Designing a nanobody against IscX

An arginine projects from a helix at the centre of our site, a positive charge among hydrophobic and acidic neighbours. It belongs to our target, the FeS assembly protein IscX from Gammaproteobacteria. Every structure here is modelled, so take each effect on binding as a prediction.

Here is the target: MICWTDSLEIAISLADNFPEIDPKTINFVDLRALVLNLEDFEEADSKCGERVLEAIQMNWIEEIE

And here is the starting nanobody: QVQLQESGGGLVQAGGSLRLSCAASGSDFIIDIMGWYRQAPGKQRELVAHSTSSGLTLYADSVKGRFTISRDNAKNTVYLQMNSLKPEDTAVYYCNAQRETEDGEFDQYWGQGTQVTVSS

The two are predicted to dock like this:
């Protein structure tokens, strides 16, 4: 189970599942949709937005560099 | 004030097709994420597909190649074309809409659900 607060684990999963996507250029709307699509992601009715997405993006960039 | 109106559910034989529609009303703004979830009896609700306002489309693995999501941004309407339906696709299908607020959070809106039943 992966929750919004698991920003590193989410980033690892994004790098594994979407190697063709450049995390430096993704907008936050698309990033949210990608996270919600991850198989192990918990689907709670969360308003988590830009602060959490920013952490995920930063970890994703670091994961592939 | 966003209201979601679903249509297109029903009973269909396995191998058949259905097309779901969901129109968002109550605002002139474009909805950031629109999509479909489904819930079968005794199971948790699961993501089926999303379409973002930038044109990104995403699917659950269980429906890839059989379902196609599309949207008309001018009408804030999302469609789900469901082909090669199987009995395991039987569920209530819920339209979902998400919008980023000024605070950088995301609000969600849900339709009332439409039943899809696939018989053998």
């Amino acid at each position: 189970m992966i929750c919004w607060t698991d920003s590193l684990e989410i980033a690892i999963s994004l790098a594994d599942n979407f190697p063709e996507i450049d995390p430096k250029t993704i907008n936050f709307v698309d990033l949210r949709a990608l996270v919600l699509n991850l198989e192990d992601f918990e689907e709670a009715d969360s308003k988590c937005g830009e602060r959490v997405l920013e952490a995920i993006q930063m970890n994703w960039i670091e994961e592939i560099e | 004030q966003v209201q979601l109106q679903e249509s297109g559910g029903g009973l269909v034989q396995a191998g058949g097709s259905l097309r779901l529609s969901c129109a968002a009303s109550g605002s002139d703004f474009i909805i950031d994420i629109m999509g479909w979830y489904r819930q079968a009896p005794g199971k948790q609700r699961e993501l089926v597909a999303h379409s973002t306002s930038s044109g990104l489309t995403l699917y659950a693995d269980s429906v890839k190649g059989r379902f196609t999501i599309s949207r008309d941004n001018a009408k804030n309407t999302v469609y789900l074309q469901m082909n090669s339906l199987k009995p395991e696709d039987t569920a209530v299908y819920y339209c979902n809409a998400q919008r980023e607020t000024e605070d950088g959070e995301f609000d969600q809106y849900w339709g009332q659900g439409t039943q899809v039943t696939v018989s053998s």

Numbering runs sequentially along each chain, without an antibody scheme. Our arginine is the target's R32, and the binder's CDR3 meets it through Q98 and F106. CDR1 rests on the target's V29, while CDR2 covers the helix from D30 to N37. Substitutions are always in the binder, and each round builds on the running best.

We begin with D32Q+S54N+L58F+D107N, predicted to be a far weaker hit than the starting design. The nanobody adopts another pose. Its position 54 trades a hydrogen bond to the target's D30 for one to E54, and position 58 leaves the target's F18, A33, L34 and N37 for Q57 and M58. Binder position 32 moves from V29 to E50, and D107's salt bridge to the target's K47 disappears. We cannot single out a cause.

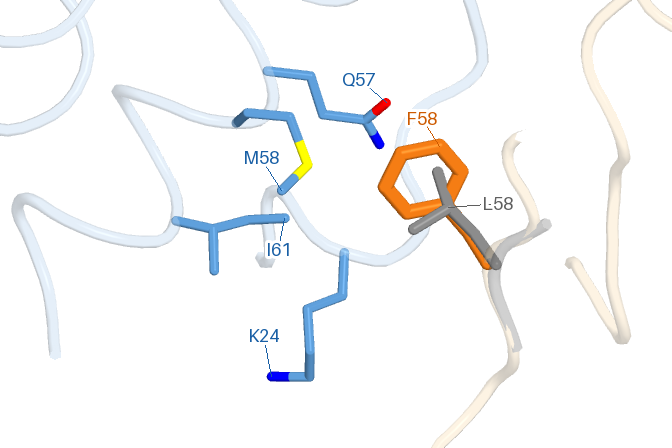
L58F near target Q57 and M58, with the old binder laid onto the new pose, the old side chain gray, the new one orange and target residues blue. These views use one predicted model apiece and draw its polar contacts as dashes; the text goes by what most predictions agree on, which may be fewer bonds.

The L56N variant is expected to bind far less avidly than the running best. In CDR2, L56 packs against the target's D30 and L34, whereas asparagine yields no reliable pose. A polar amide is probably a poor cover for the target's leucine.

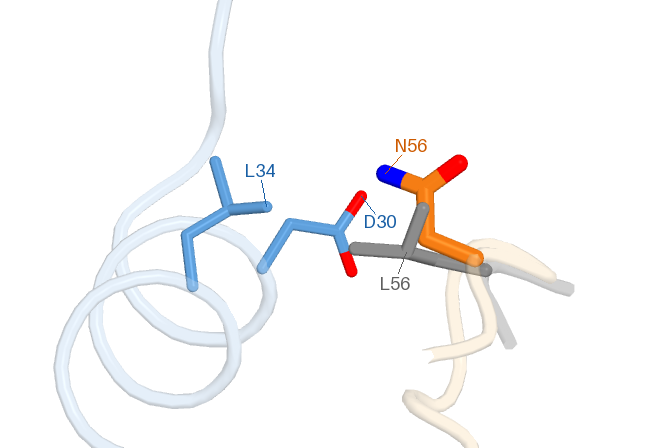
L56N laid onto the earlier pose, beside target D30 and L34.

T52N+L56I is one to drop, with much worse predicted binding. The binder's T52 packs on the target's V29 and D30 and hydrogen-bonds to D30, but the variant finds no convincing placement. Isoleucine keeps position 56 hydrophobic, so either its branching or the loss of threonine could be responsible.

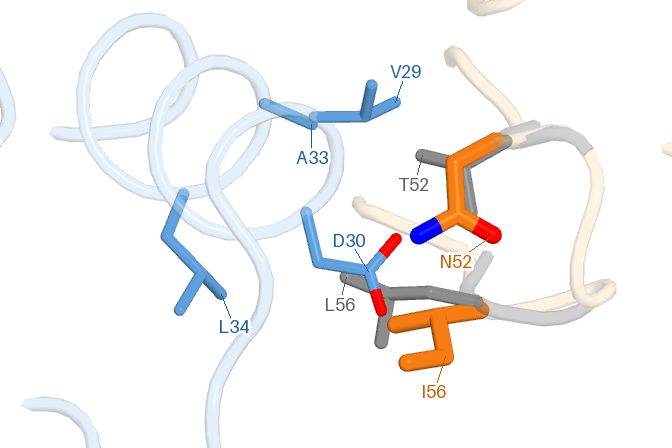
T52N+L56I laid onto the earlier pose, with target V29, D30, A33 and L34.

Now T52Y, which greatly weakens predicted affinity. Again the model cannot place the binder with confidence. Tyrosine keeps a hydroxyl but carries it on a large ring, and I infer that only something short fits against the target's V29 and D30.

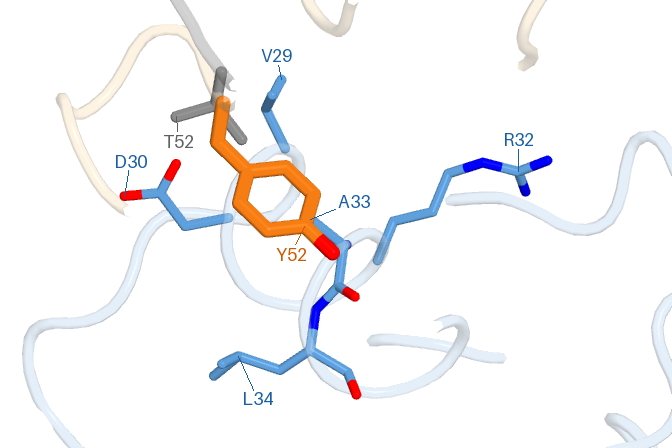
T52Y laid onto the earlier pose, near target V29, D30 and A33.

The binder with L58Y is predicted to be a far weaker hit. Of leucine's target partners, F18, A33, L34 and N37, tyrosine keeps only N37. The binder also loses Y59's backbone hydrogen bond to N37 and E100's packing on the target's E50. This largely hydrophobic patch seems to suit a compact aliphatic group better than a ring.

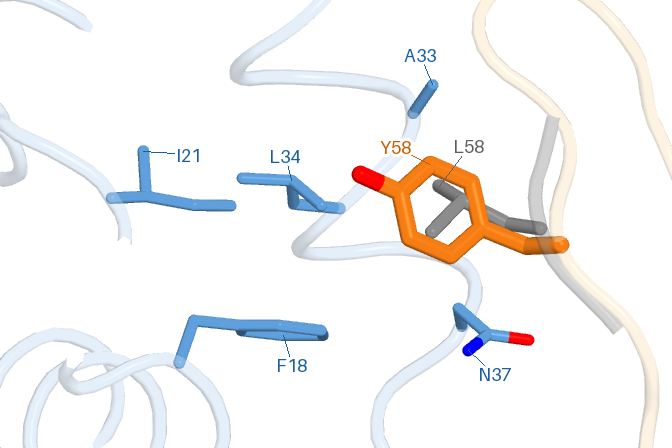
L58Y among target F18, A33, L34 and N37.

The Q98D variant is predicted to bind more avidly, and becomes the running best. In CDR3, glutamine's hydrogen bond to the target's R32 gives way to packing and a salt bridge, while binder F106 gains the target's C48. The charge pairing plausibly outweighs the losses, which are binder R45's salt bridge to D45, T52's packing on D30 and F106's on V29.

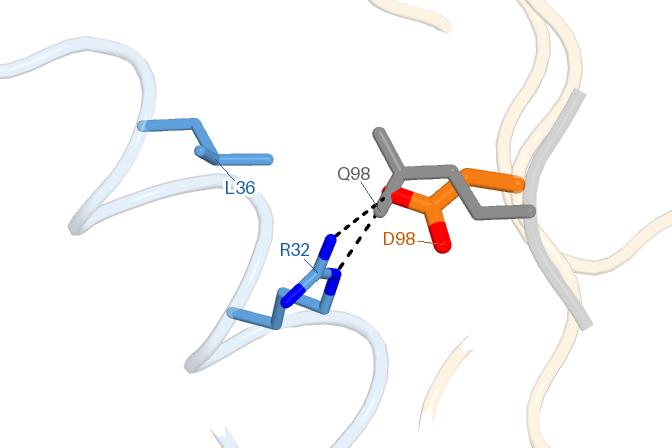
Q98D beside target R32 and L36.

D32L+T52S+S54R+E105D is a drop, predicted to bind worse. The pose changes, with binder positions 52 and 54 abandoning the target's D30 for E54, and the new arginine lying against the like charge of the target's R51. Binder position 32 loses V29. The new D105 forms a salt bridge with the target's R32, apparently too little compensation.

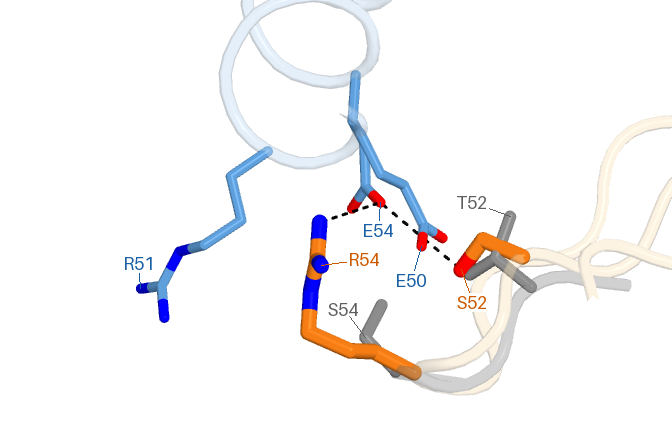
S54R and T52S near target E50, R51 and E54, with the old binder laid onto the new pose.

As for Q108E, it leaves predicted affinity about as it is, and we set it aside. This CDR3 glutamine only grazes the target's R32 and E43. Glutamate makes a salt bridge with the first but sits near the negative charge of the second, and binder D98 stops packing on R32. Those effects may cancel.

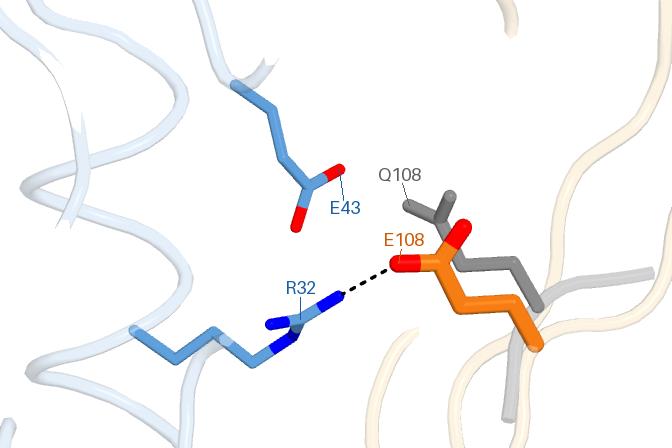
Q108E with target R32 and E43.

With D32F+Y59N+D98G+E105K, we expect a much weaker hit. No dependable pose emerges. Glycine removes the binder's salt bridge to the target's R32, and phenylalanine adds bulk by V29. Binder Y59 and E105 were scarcely in contact, but we cannot apportion blame.

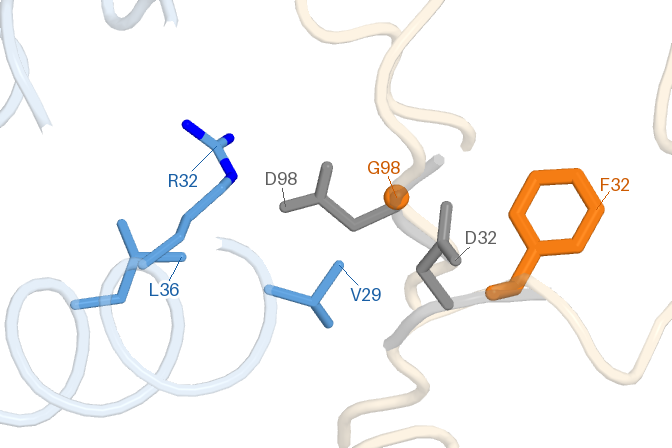
D98G and D32F laid onto the earlier pose, with target V29, R32 and L36.

The D28T+F29S+E100L+Q108E variant is expected to bind more avidly, and we carry all four forward. Binder positions 28 and 29, in CDR1, make no steady contact before or after. E100 sat near the like charge of the target's E50, and leucine now packs there instead. E108 makes the same contacts as when tried alone, while binder L58 loses F18 and D98 its packing on R32. Since Q108E alone was neutral, relieved repulsion at position 100 is an attractive explanation, though untested in isolation.

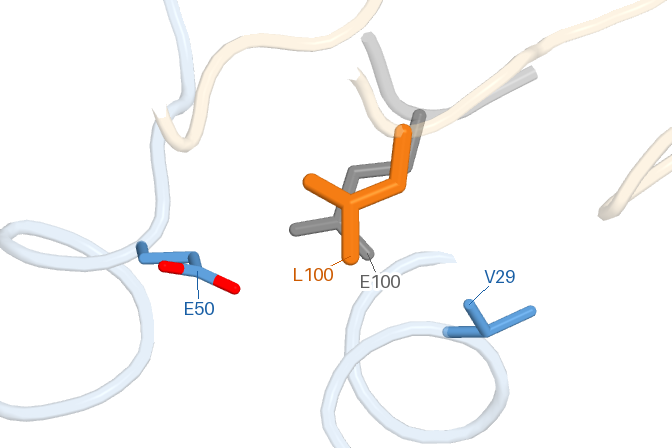
E100L beside target V29 and E50.

T52W+L58H+D98W+E105W goes out, with far worse modelled binding and no trustworthy pose. Rings replace the binder's threonine on D30, its leucine on A33 and L34, and its aspartate on R32. Crowding seems likely, as rings at 52 and 58 have each fared poorly alone.

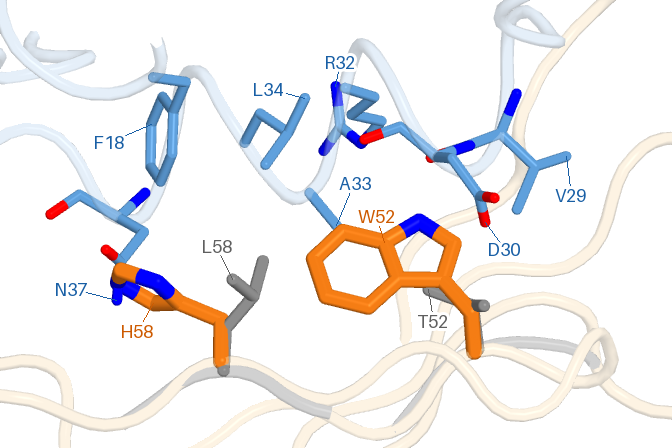
L58H and T52W laid onto the earlier pose, along target V29, D30, A33, L34 and N37.

Next, D32R+S54G+L100R+E105R sharply weakens predicted affinity. Three arginines might seem suited to an acidic target, yet the binder finds no settled position. Glycine removes the hydroxyl that bonds to the target's D30, and long charged chains replace the residues on V29 and E50. Any of these could contribute.

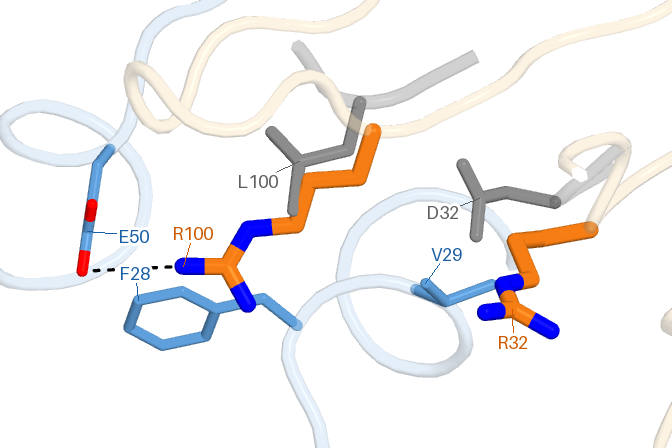
L100R and D32R near target F28, V29 and E50.

The binder with G104R+E105G comes out as a weaker predicted hit. In CDR3, G104 makes a backbone hydrogen bond with the target's E50, which arginine replaces with packing and a salt bridge. Position 105 stays peripheral. Binder L100 loses E50 and F106 loses L53, although F106 regains V29 and L58 regains F18. Perhaps the loop's fit matters more than the added charge pair.

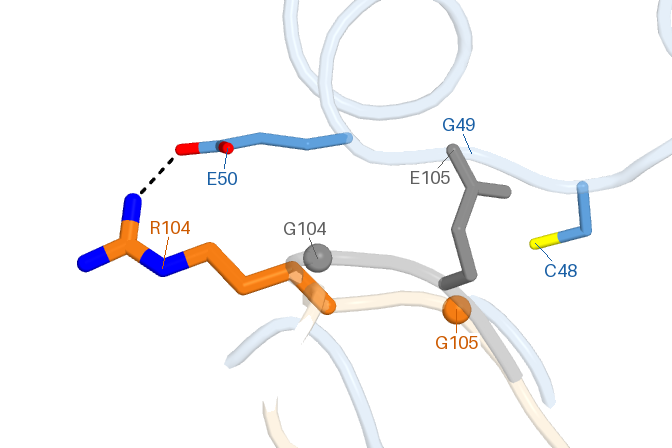
G104R+E105G beside target C48, G49 and E50.

The I33W variant is predicted to bind less avidly. This CDR1 isoleucine packs on the target's V29, R32 and A33, whereas tryptophan keeps A33 and reaches L36. Binder L47 shifts from N37 to L36, and H50 leaves L36 for A33 and a hydrogen bond to N37. The larger ring seems to push its neighbours into a poorer arrangement.

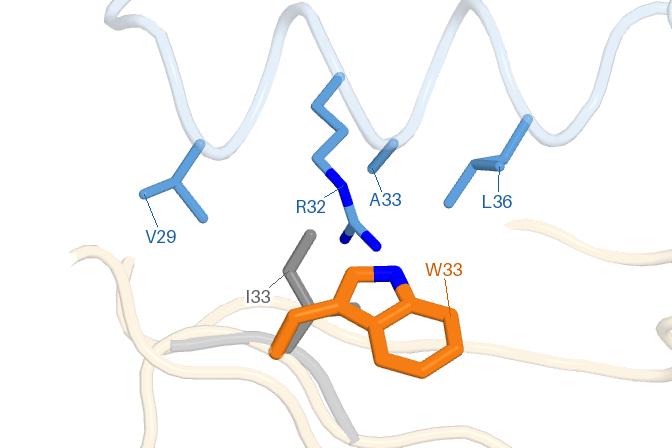
I33W among target V29, R32, A33 and L36.

D32I+T52Y+D98E+L100F is dropped, its predicted binding far worse. The binder residues facing the target's V29, D30, R32 and E50 all change, and no credible pose results. T52Y was very damaging alone, so we learn little about the other three.

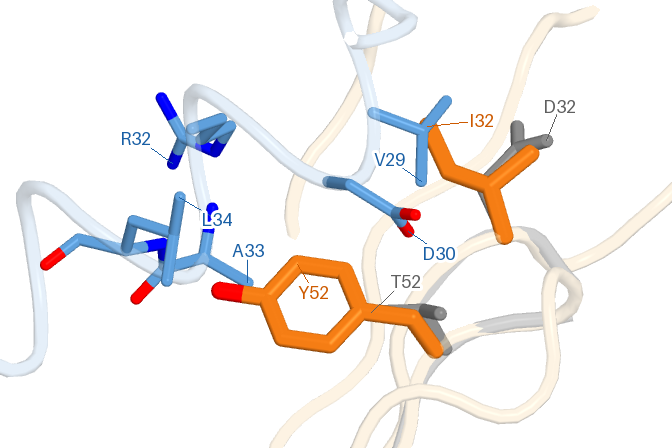
T52Y and D32I laid onto the earlier pose, near target V29, D30 and R32.

Now D98Q+R99Q, which improves predicted affinity and becomes the running best. Binder position 98 returns from a salt bridge to a hydrogen bond with the target's R32, and position 99 makes no steady contact either way. Binder L58 recovers F18, while F106 loses C48. These contacts do not readily explain the gain. Aspartate may have been less useful once E108 was nearby, or removing R99 may help the loop.

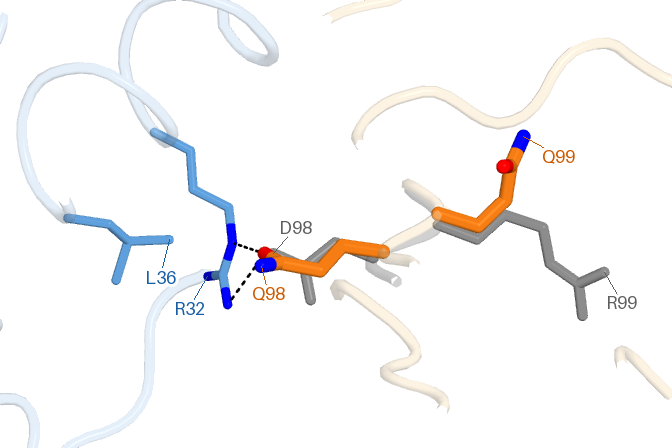
D98Q+R99Q with target R32 and L36.

That is our best design overall, predicted to bind far better than the start, with a confidently modelled interface. It carries D28T+F29S+R99Q+E100L+Q108E.

Here is its sequence: QVQLQESGGGLVQAGGSLRLSCAASGSTSIIDIMGWYRQAPGKQRELVAHSTSSGLTLYADSVKGRFTISRDNAKNTVYLQMNSLKPEDTAVYYCNAQQLTEDGEFDEYWGQGTQVTVSS

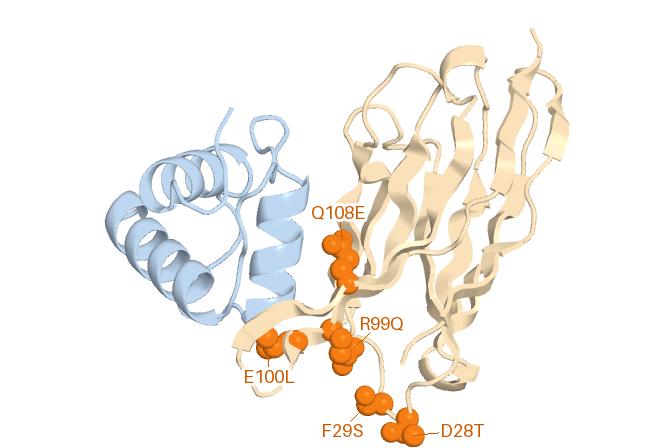
The final complex, with the target pale blue, the binder pale orange and side chains that differ from the start as orange spheres.

So what does this target want? The predictions favor compact side chains along its central helix. That means binder I33 against V29 and R32, the short hydroxyls of T52 and S54 bonding to D30, and L56 and L58 covering L34, with L58 also reaching F18 and A33.

In CDR3, they favor a polar partner for the target's R32 at position 98, glutamine or aspartate depending on its surroundings. The best model also has leucine at 100 against the target's E50, glycine at 104 bonding to that residue's backbone, and F106 on R32 and L53.

They argue against large rings at binder positions 33, 52 and 58, and against asparagine at 56. And be wary of adding arginines just because the target is acidic, since every variant that gained one is predicted to bind worse.